Side-chain swaps in a minibinder against a Frankiaceae blue copper protein

The surface this binder covers is made mostly of loops, with a little adjoining strand, and it mixes exposed hydrophobic side chains with polar and positively charged ones. It belongs to a blue (type 1) copper domain-containing protein from Frankiaceae, and the sequence shown may be just one domain of it. The binder has 69 residues in three helices. All structures and binding effects here come from computation, and none from measurement.

Target sequence: MRCRGGWQEVTALGRGRQAAAAAVLVAVTLLSGCGGSGTGGEPGGGSAAATARPSMKDGVQVFTLEGTTELTFSPRTLLAAPGRIRIDFSVPAGSAPHNAVLLDIAGARSPIISAGQSGSFAFEVRQPGEYRLVCTIHPNMLGTLAVG

Starting binder: MSEYLRFLFRLNRLYRREFRRFRRNGGRRRDYDRFQRRLRRRLRRRFRKYGDLFEDVFDDAVEYYRGLL

A model of the two together, with the target as the first chain:
């Protein structure tokens, strides 16, 4: 079996250290979002595409992901290649809290993110396959990271 | 449904049930860590085969329900 420990040497399950793997990139961003680009709140009607490809930044595949008020991930499928991945996860105002967790990749998870807040996490995947994305508090809230 | 999803559903249902009981019995924020540590020990035995996944998911529930107090 492969997928050992993404990129960190998670020896043996260091349970108390999960934060290290993803949190290195900090979730303290309460920001009003940089999106405040001001288009004045004219966002399109929300439906996101069901599937997204990444933006590339310094060799990292970057995805934007939202946990919605309807208890869904948007988009529901992320299409990646093997390599480094960063997920910028957010939860809109008015929503229940969510997390985003790749069940099959150790350490690839966000903390619980509250309404109006966001957090990012990063990991590496070398093996092609489909990896389950879930909110561990809302198990019907499912998505997929497809690595091909 | 995968075995892991069934585990998540079961754990969440059990935690929610015990948390509601904790609140009905007058549990307050200062009592929460004692509550969740006792529940963790009990449920760890039941879900022993999940190892660290159990601990991680249990931690998520601890954090979520602490925010409801």
């Amino acid at each position: 079996m492969r997928c050992r420990g993404g990129w960190q040497e998670v020896t043996a399950l260091g349970r108390g250290r999960q934060a290290a793997a993803a949190a290195v990139l900090v979730a303290v961003t309460l920001l009003s979002g940089c999106g405040g680009s001001g288009t004045g709140g004219e966002p399109g009607g929300g439906s996101a595409a069901a599937t997204a490809r990444p933006s590339m930044k310094d060799g990292v595949q970057v995805f934007t992901l939202e946990g919605t008020t309807e208890l869904t991930f948007s988009p529901r499928t992320l299409l990646a290649a093997p390599g480094r991945i960063r997920i910028d996860f957010s939860v809109p105002a008015g929503s229940a809290p969510h997390n985003a967790v790749l069940l099959d990749i150790a350490g690839a998870r966000s903390p619980i993110i509250s309404a109006g807040q966001s957090g990012s996490f990063a990991f590496e995947v070398r093996q092609p396959g489909e990896y389950r994305l879930v909110c561990t508090i809302h198990p019907n809230m499912l998505g997929t990271l497809a690595v091909g | 449904m995968s075995e892991y999803l069934r585990f998540l559903f079961r754990l969440n249902r059990l935690y929610r049930r015990e948390f509601r009981r904790f609140r009905r019995n007058g549990g307050r924020r200062r009592d929460y860590d004692r509550f969740q540590r006792r529940l963790r020990r009990r449920l760890r035995r039941r879900f022993r085969k999940y190892g660290d996944l159990f601990e991680d998911v249990f931690d998520d529930a601890v954090e979520y329900y602490r925010g409801l107090l």

At the start, the binder's first helix lies across target L103, T136, I137, P139, N140 and L142. Its third helix meets target P97, N99, R109 and I112, and also reaches T136 and I137. Each design makes swaps in the running best, initially the starting binder, and those swaps are carried forward only if the prediction improves.

Against the target, the D52->V/D60->R form is predicted to perform far worse than the running best. In the third helix, binder D60 hydrogen-bonds to target N99 and T136 and forms a salt bridge with R109, while binder D52 rests against target L13. The variant cannot be placed reliably. Putting a positive charge beside target R109 is a plausible cause, though the two swaps are not separated.

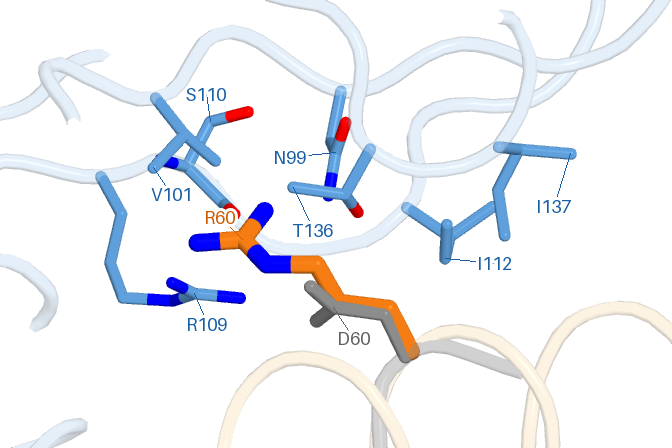
D60->R, overlaid on the earlier pose near target N99, R109 and T136, with the old side chain gray, the new one orange and target residues blue. Here and below, any dashes link polar atoms that lie close in one sampled model; some don't hold up in repeat predictions, and the text doesn't count them.

D52->E/Y64->E likely disfavors complex formation. The ring of binder Y64, late in the third helix, covers target P97 and I137, whereas glutamate reaches only I137. Binder E52 loses target L13, and the pose moves, rearranging the first helix's contacts. A carboxylate is probably a poor substitute for a ring on this nonpolar patch.

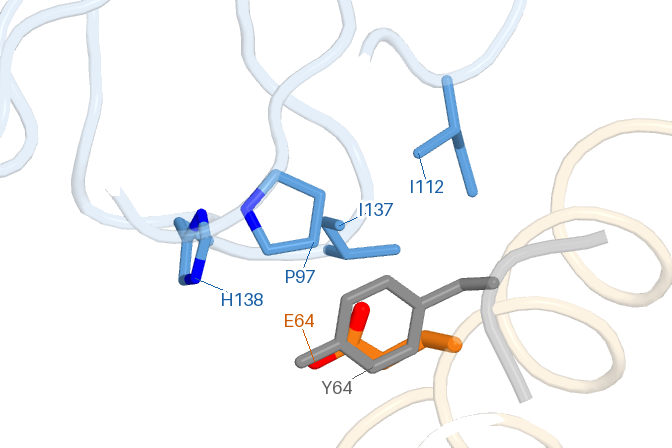
Y64->E with target P97, I112, I137 and H138.

The D52->E/A61->V variant is expected to keep the affinity of the running best, which stays in place. Binder E52 trades target L13 for a faint contact with R15, and valine at 61 only grazes target I137, as alanine does. Since E52 is tolerated here, suspicion for the previous loss falls on Y64->E.

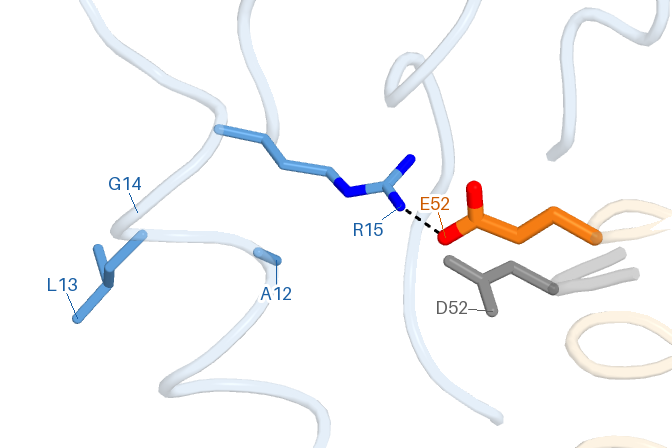
D52->E with target L13, G14 and R15.

In the model, the E55->D/D60->S form performs far worse than the running best, and no dependable arrangement of the complex emerges. Binder E55 has no lasting contact to lose, which points toward position 60. Serine can hydrogen-bond, but it is shorter than aspartate and has no charge to pair with target R109.

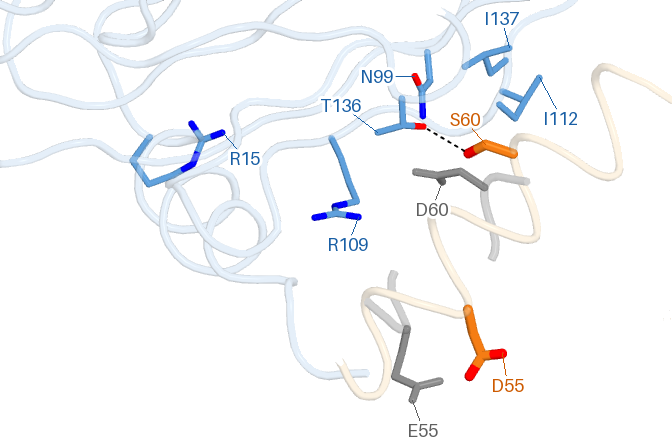
D60->S/E55->D with target R15, N99, R109 and T136.

D56->Q/Y64->M is predicted to disfavor complex formation. In the third helix, Q56 makes a hydrogen bond to target R109, which D56 only brushes. Binder M64 holds target I137 but lets go of P97. Methionine is hydrophobic, so the loss suggests that position 64 also benefits from the broad, flat shape of a ring.

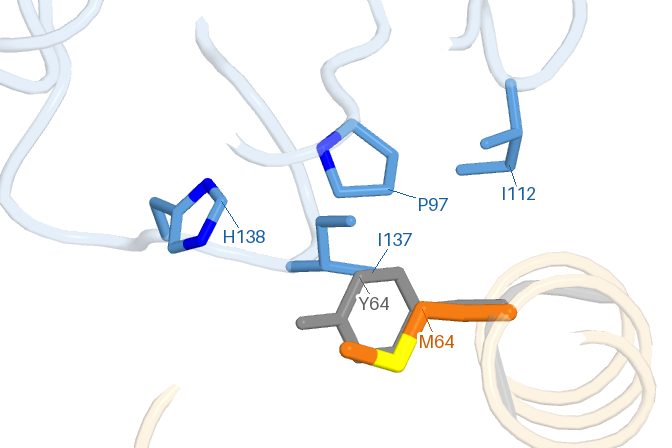
Y64->M with target P97, I112 and I137.

The D59->Q/D60->W variant is expected to lose much of its affinity for the target. Its placement is too uncertain to read new contacts from. Binder D59 has no consistent partner, so the likelier culprit is the bulky, uncharged tryptophan where D60 links target N99, R109 and T136.

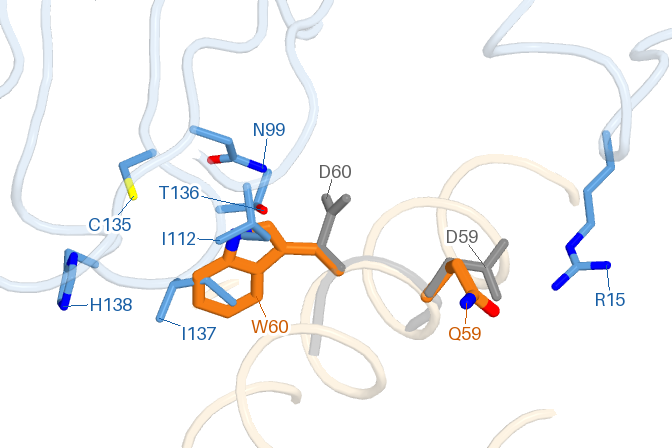
D60->W/D59->Q, overlaid on the earlier pose near target N99, T136 and I137.

Against the target, the D56->N/Y64->F form is modelled on a par with the running best and is not adopted. Binder F64 covers both target P97 and I137, and N56 skims target R109 just as aspartate does. The tyrosine hydroxyl appears dispensable as long as the ring remains.

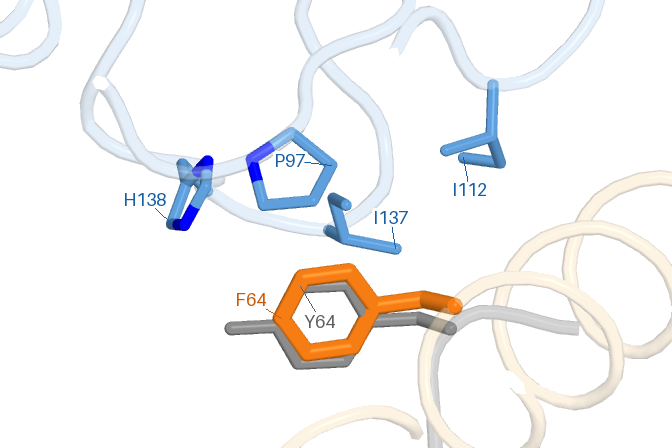
Y64->F with target P97, I112 and I137.

R10->E/Y32->F likely leaves complex formation unaffected. Binder position 10 is in the first helix and position 32 in the second, and neither engages the target consistently before or after. That probably explains why even a charge reversal passes unnoticed.

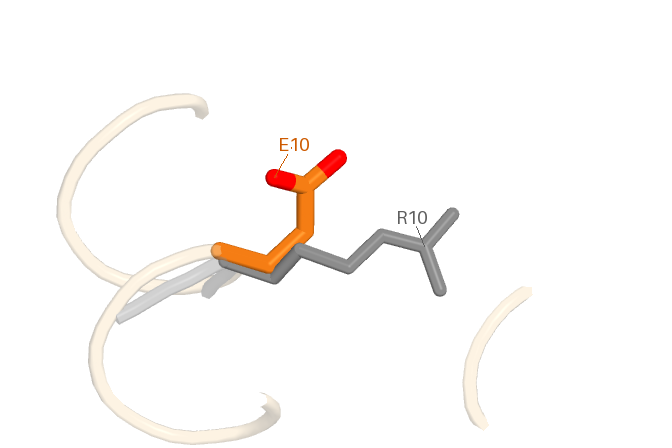
R10->E, with no target residue near enough to be drawn.

The L8->A/N12->R variant is predicted to suffer a large loss of affinity. In the first helix, binder L8 lies against target L103, T136 and P139, and binder N12 hydrogen-bonds to the backbone of target T136 while touching I137. The variant finds no trustworthy pose. Alanine removes nonpolar surface and arginine may be too long for the asparagine's place, but this pair cannot show which matters.

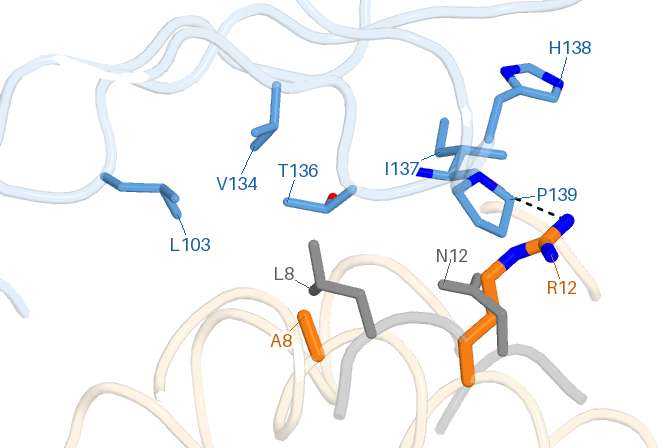
N12->R/L8->A with target L103, T136, I137 and P139.

Against the target, the L8->F/F9->V form is computed to perform far worse than the running best. Binder F8 keeps the leucine's partners and adds target V134 and C135. Next door, binder F9 covers target P139 and N140, but valine scarcely reaches P139. The pose shifts, and binder V57 parts from target T136. The larger ring at 8 may push the binder out of position, or the ring at 9 may be missed; either way, extra contacts do not guarantee a better prediction.

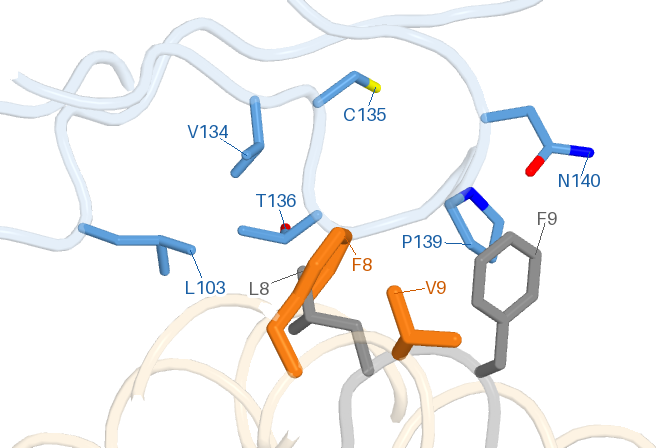
L8->F/F9->V with target L103, V134, C135, P139 and N140.

L5->H/N12->G is expected to disfavor complex formation. Histidine at 5, early in the first helix, still meets target L142. Glycine at 12 gives up both the hydrogen bond to the target T136 backbone and the contact with I137, and the pose moves. Glycine also tends to loosen helices, so it is the more probable cause.

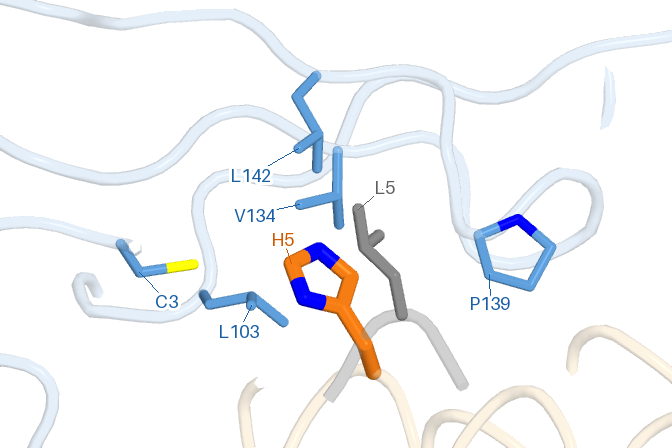
L5->H with target V134, P139 and L142.

The N12->V/Y64->D variant is predicted to lose affinity heavily, and the model cannot settle on how it sits. Valine at 12 has no side-chain group to bond with the target T136 backbone, and aspartate at 64 offers a short, charged side chain in place of the ring over target P97 and I137. Both helices are disturbed, and either swap could account for the result.

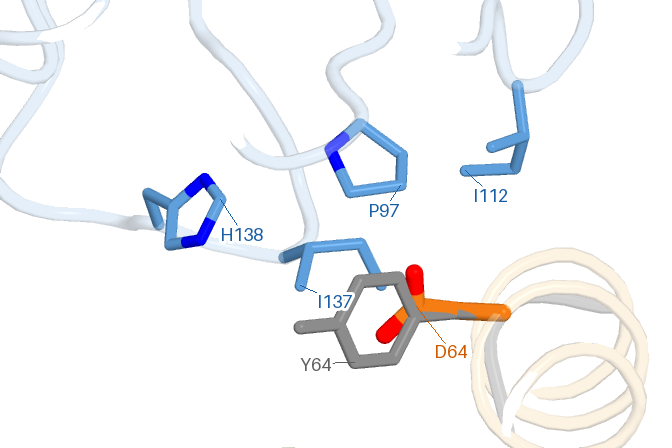
Y64->D, overlaid on the earlier pose near target P97, I112 and I137.

The R40->I/E63->Y form is predicted to perform on a par with the running best, so neither swap is kept. Binder position 40, in the second helix, stays clear of the target, and Y63 in the third leans on target I112 as glutamate does. Binder Y4, L8 and N12 pick up target L103, V134 and P139 respectively, and N12 leaves I137, with no evident net effect.

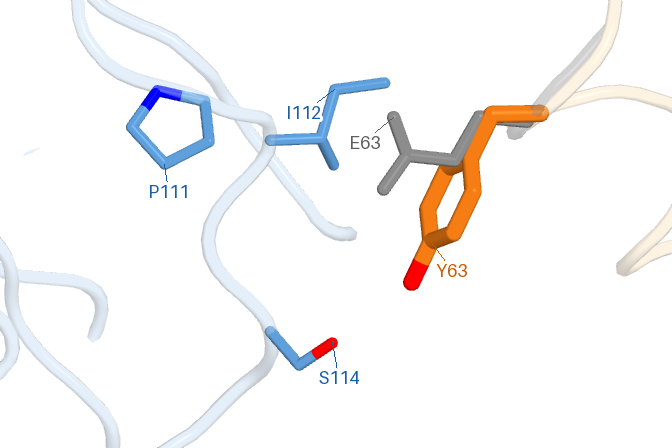
E63->Y with target P111, I112 and S114.

F9->Y/R40->H likely makes no difference to complex formation. Binder Y9 only grazes target P139, where phenylalanine covers both P139 and N140, and H40 has no regular partner. The thinner contact has no apparent cost, so the valine tried earlier at 9 may not explain that design's loss by itself.

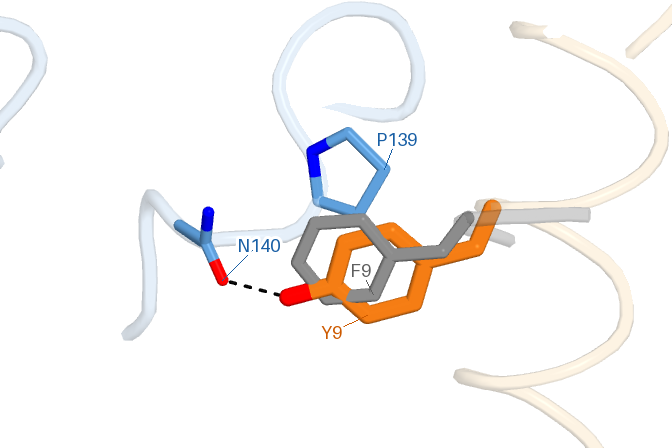
F9->Y with target P139 and N140.

The L5->E/A61->L variant is predicted to gain affinity for the target, and it becomes the running best. Binder L61 rests properly against target I137, which alanine and valine only graze. Binder E5 retains the contact with target L142, presumably through the nonpolar part of its side chain. As the pose adjusts, binder L8 exchanges target P139 for V134, and binder N12 gains P139. Leucine's longer reach is an appealing explanation, but neither swap is tested alone.

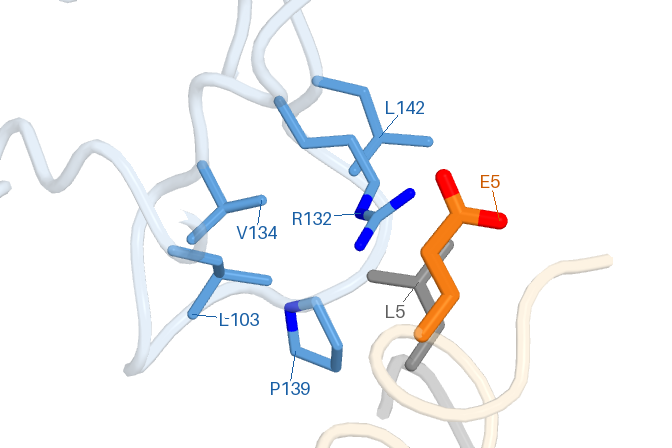
L5->E with target R132, V134 and L142.

Against the target, the V57->A/Y64->F form is modelled as worse than this new running best. Binder V57, in the third helix, sits against target T136, and alanine no longer holds that contact. Binder F64 still covers target P97 and I137. Because phenylalanine was tolerated earlier, albeit in another background, the missing valine is the likelier cause.

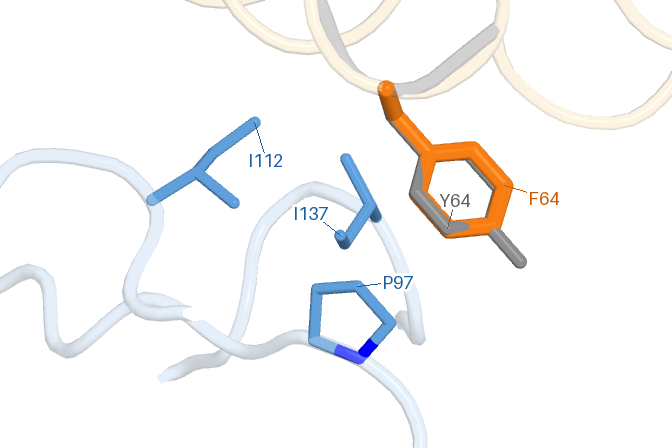
Y64->F with target P97, I112 and I137, the old binder overlaid on the new pose.

D60->M/E63->I is predicted to disfavor complex formation strongly, leaving no credible pose. Methionine cannot reproduce the bonds from binder D60 to target N99, T136 and R109, and isoleucine replaces the glutamate lying against target I112. Arginine, serine, tryptophan and methionine at 60 all accompany large losses, each with a different partner swap, which strongly implicates the aspartate.

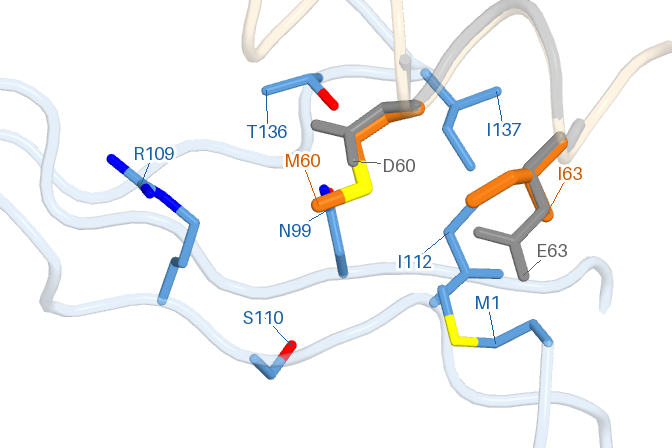
D60->M/E63->I with target N99, R109, I112 and T136.

The L8->A/D56->E variant is expected to gain affinity, and it takes over as the running best. Binder A8 gives up target L103, V134 and T136 and touches P139 instead, while E56 still only brushes target R109. The pose shifts: binder Y4 moves from target R132 to V134, and binder L61 loses target I137. A smaller residue at 8 may let the first helix settle differently, though the contacts do not clearly explain the gain. The earlier loss with L8->A now looks more attributable to N12->R, with the caveat that the background has changed.

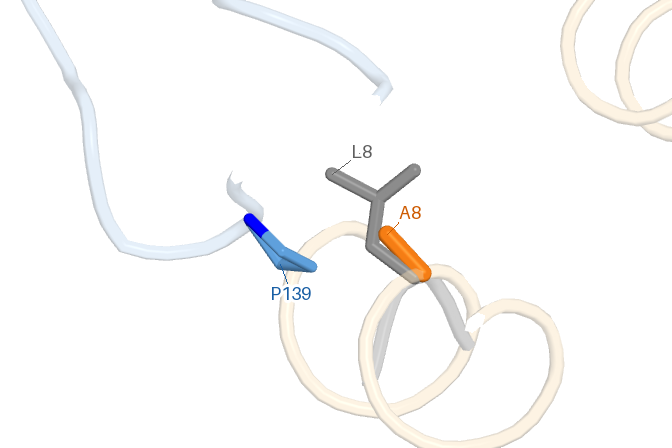
L8->A with target P139, the old binder overlaid on the new pose.

Against the target, the D52->N/E63->W form is predicted to perform worse than the running best. By now binder D52 lies against target R4 and G6 and hydrogen-bonds to the G6 backbone; asparagine keeps none of this. Binder W63 adds target P97 to I112. The pose shifts, and binder E5 gains a salt bridge with target R132, but binder Y4 and A8 lose target V134 and P139. Either the lost aspartate or the bulk of tryptophan could be responsible.

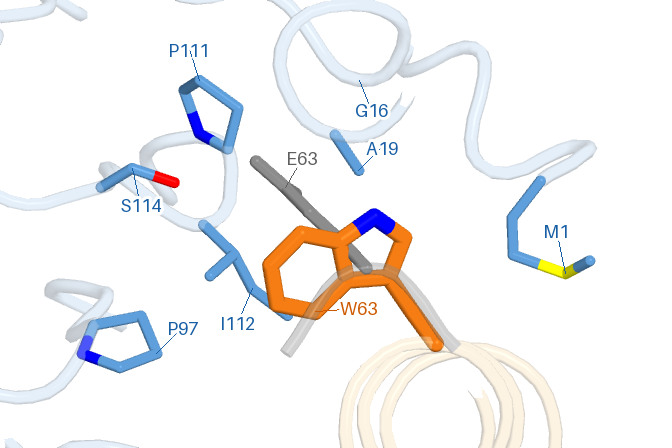
E63->W with target P97, P111 and I112.

The best design overall carries L5->E/L8->A/D56->E/A61->L. It is predicted to bind far better than the starting binder, with a confidently modelled interface.

Final binder: MSEYERFAFRLNRLYRREFRRFRRNGGRRRDYDRFQRRLRRRLRRRFRKYGDLFEEVFDDLVEYYRGLL

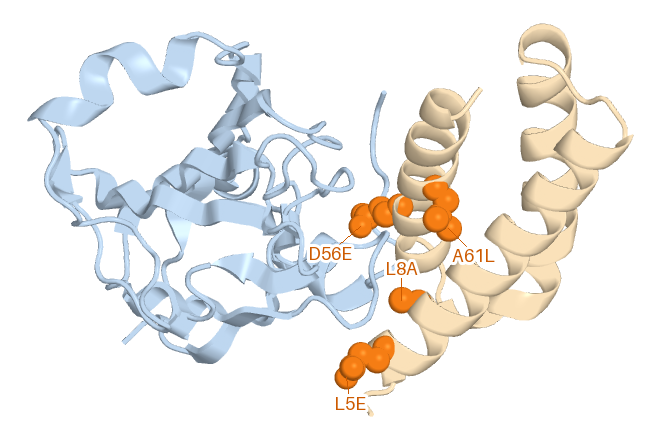
The final complex, with the target pale blue, the binder pale orange and the side chains that differ from the start as orange spheres.

For this target, the predictions favor a binder that grips the loop around T136 and I137 with two helices. The clearest preference is for aspartate at binder position 60, bonded to target N99, T136 and R109. Asparagine at binder 12, bonded to the target T136 backbone, also looks important, since every design replacing it fares worse. Binder 64 does best with a tyrosine or phenylalanine ring over target P97 and I137, and binder 57 with a valine against target T136.

Around that core, the favored design has a small alanine at binder 8 and a ring at 9 by target P139, with binder Y4 on target L103 and V134 and binder E5 on target L142. Binder D52 and L53 meet target R4, G6 and W7, and binder 63 accepts glutamate or tyrosine against target I112. Binder E56 and L61 arrive in improving pairs, but their own contributions are unresolved, while the swaps tried at 10, 32 and 40 change little. The predictions argue against replacing binder D60 or N12, removing the ring at 64, shrinking V57, or assuming that a bulkier side chain helps because it touches more of the target.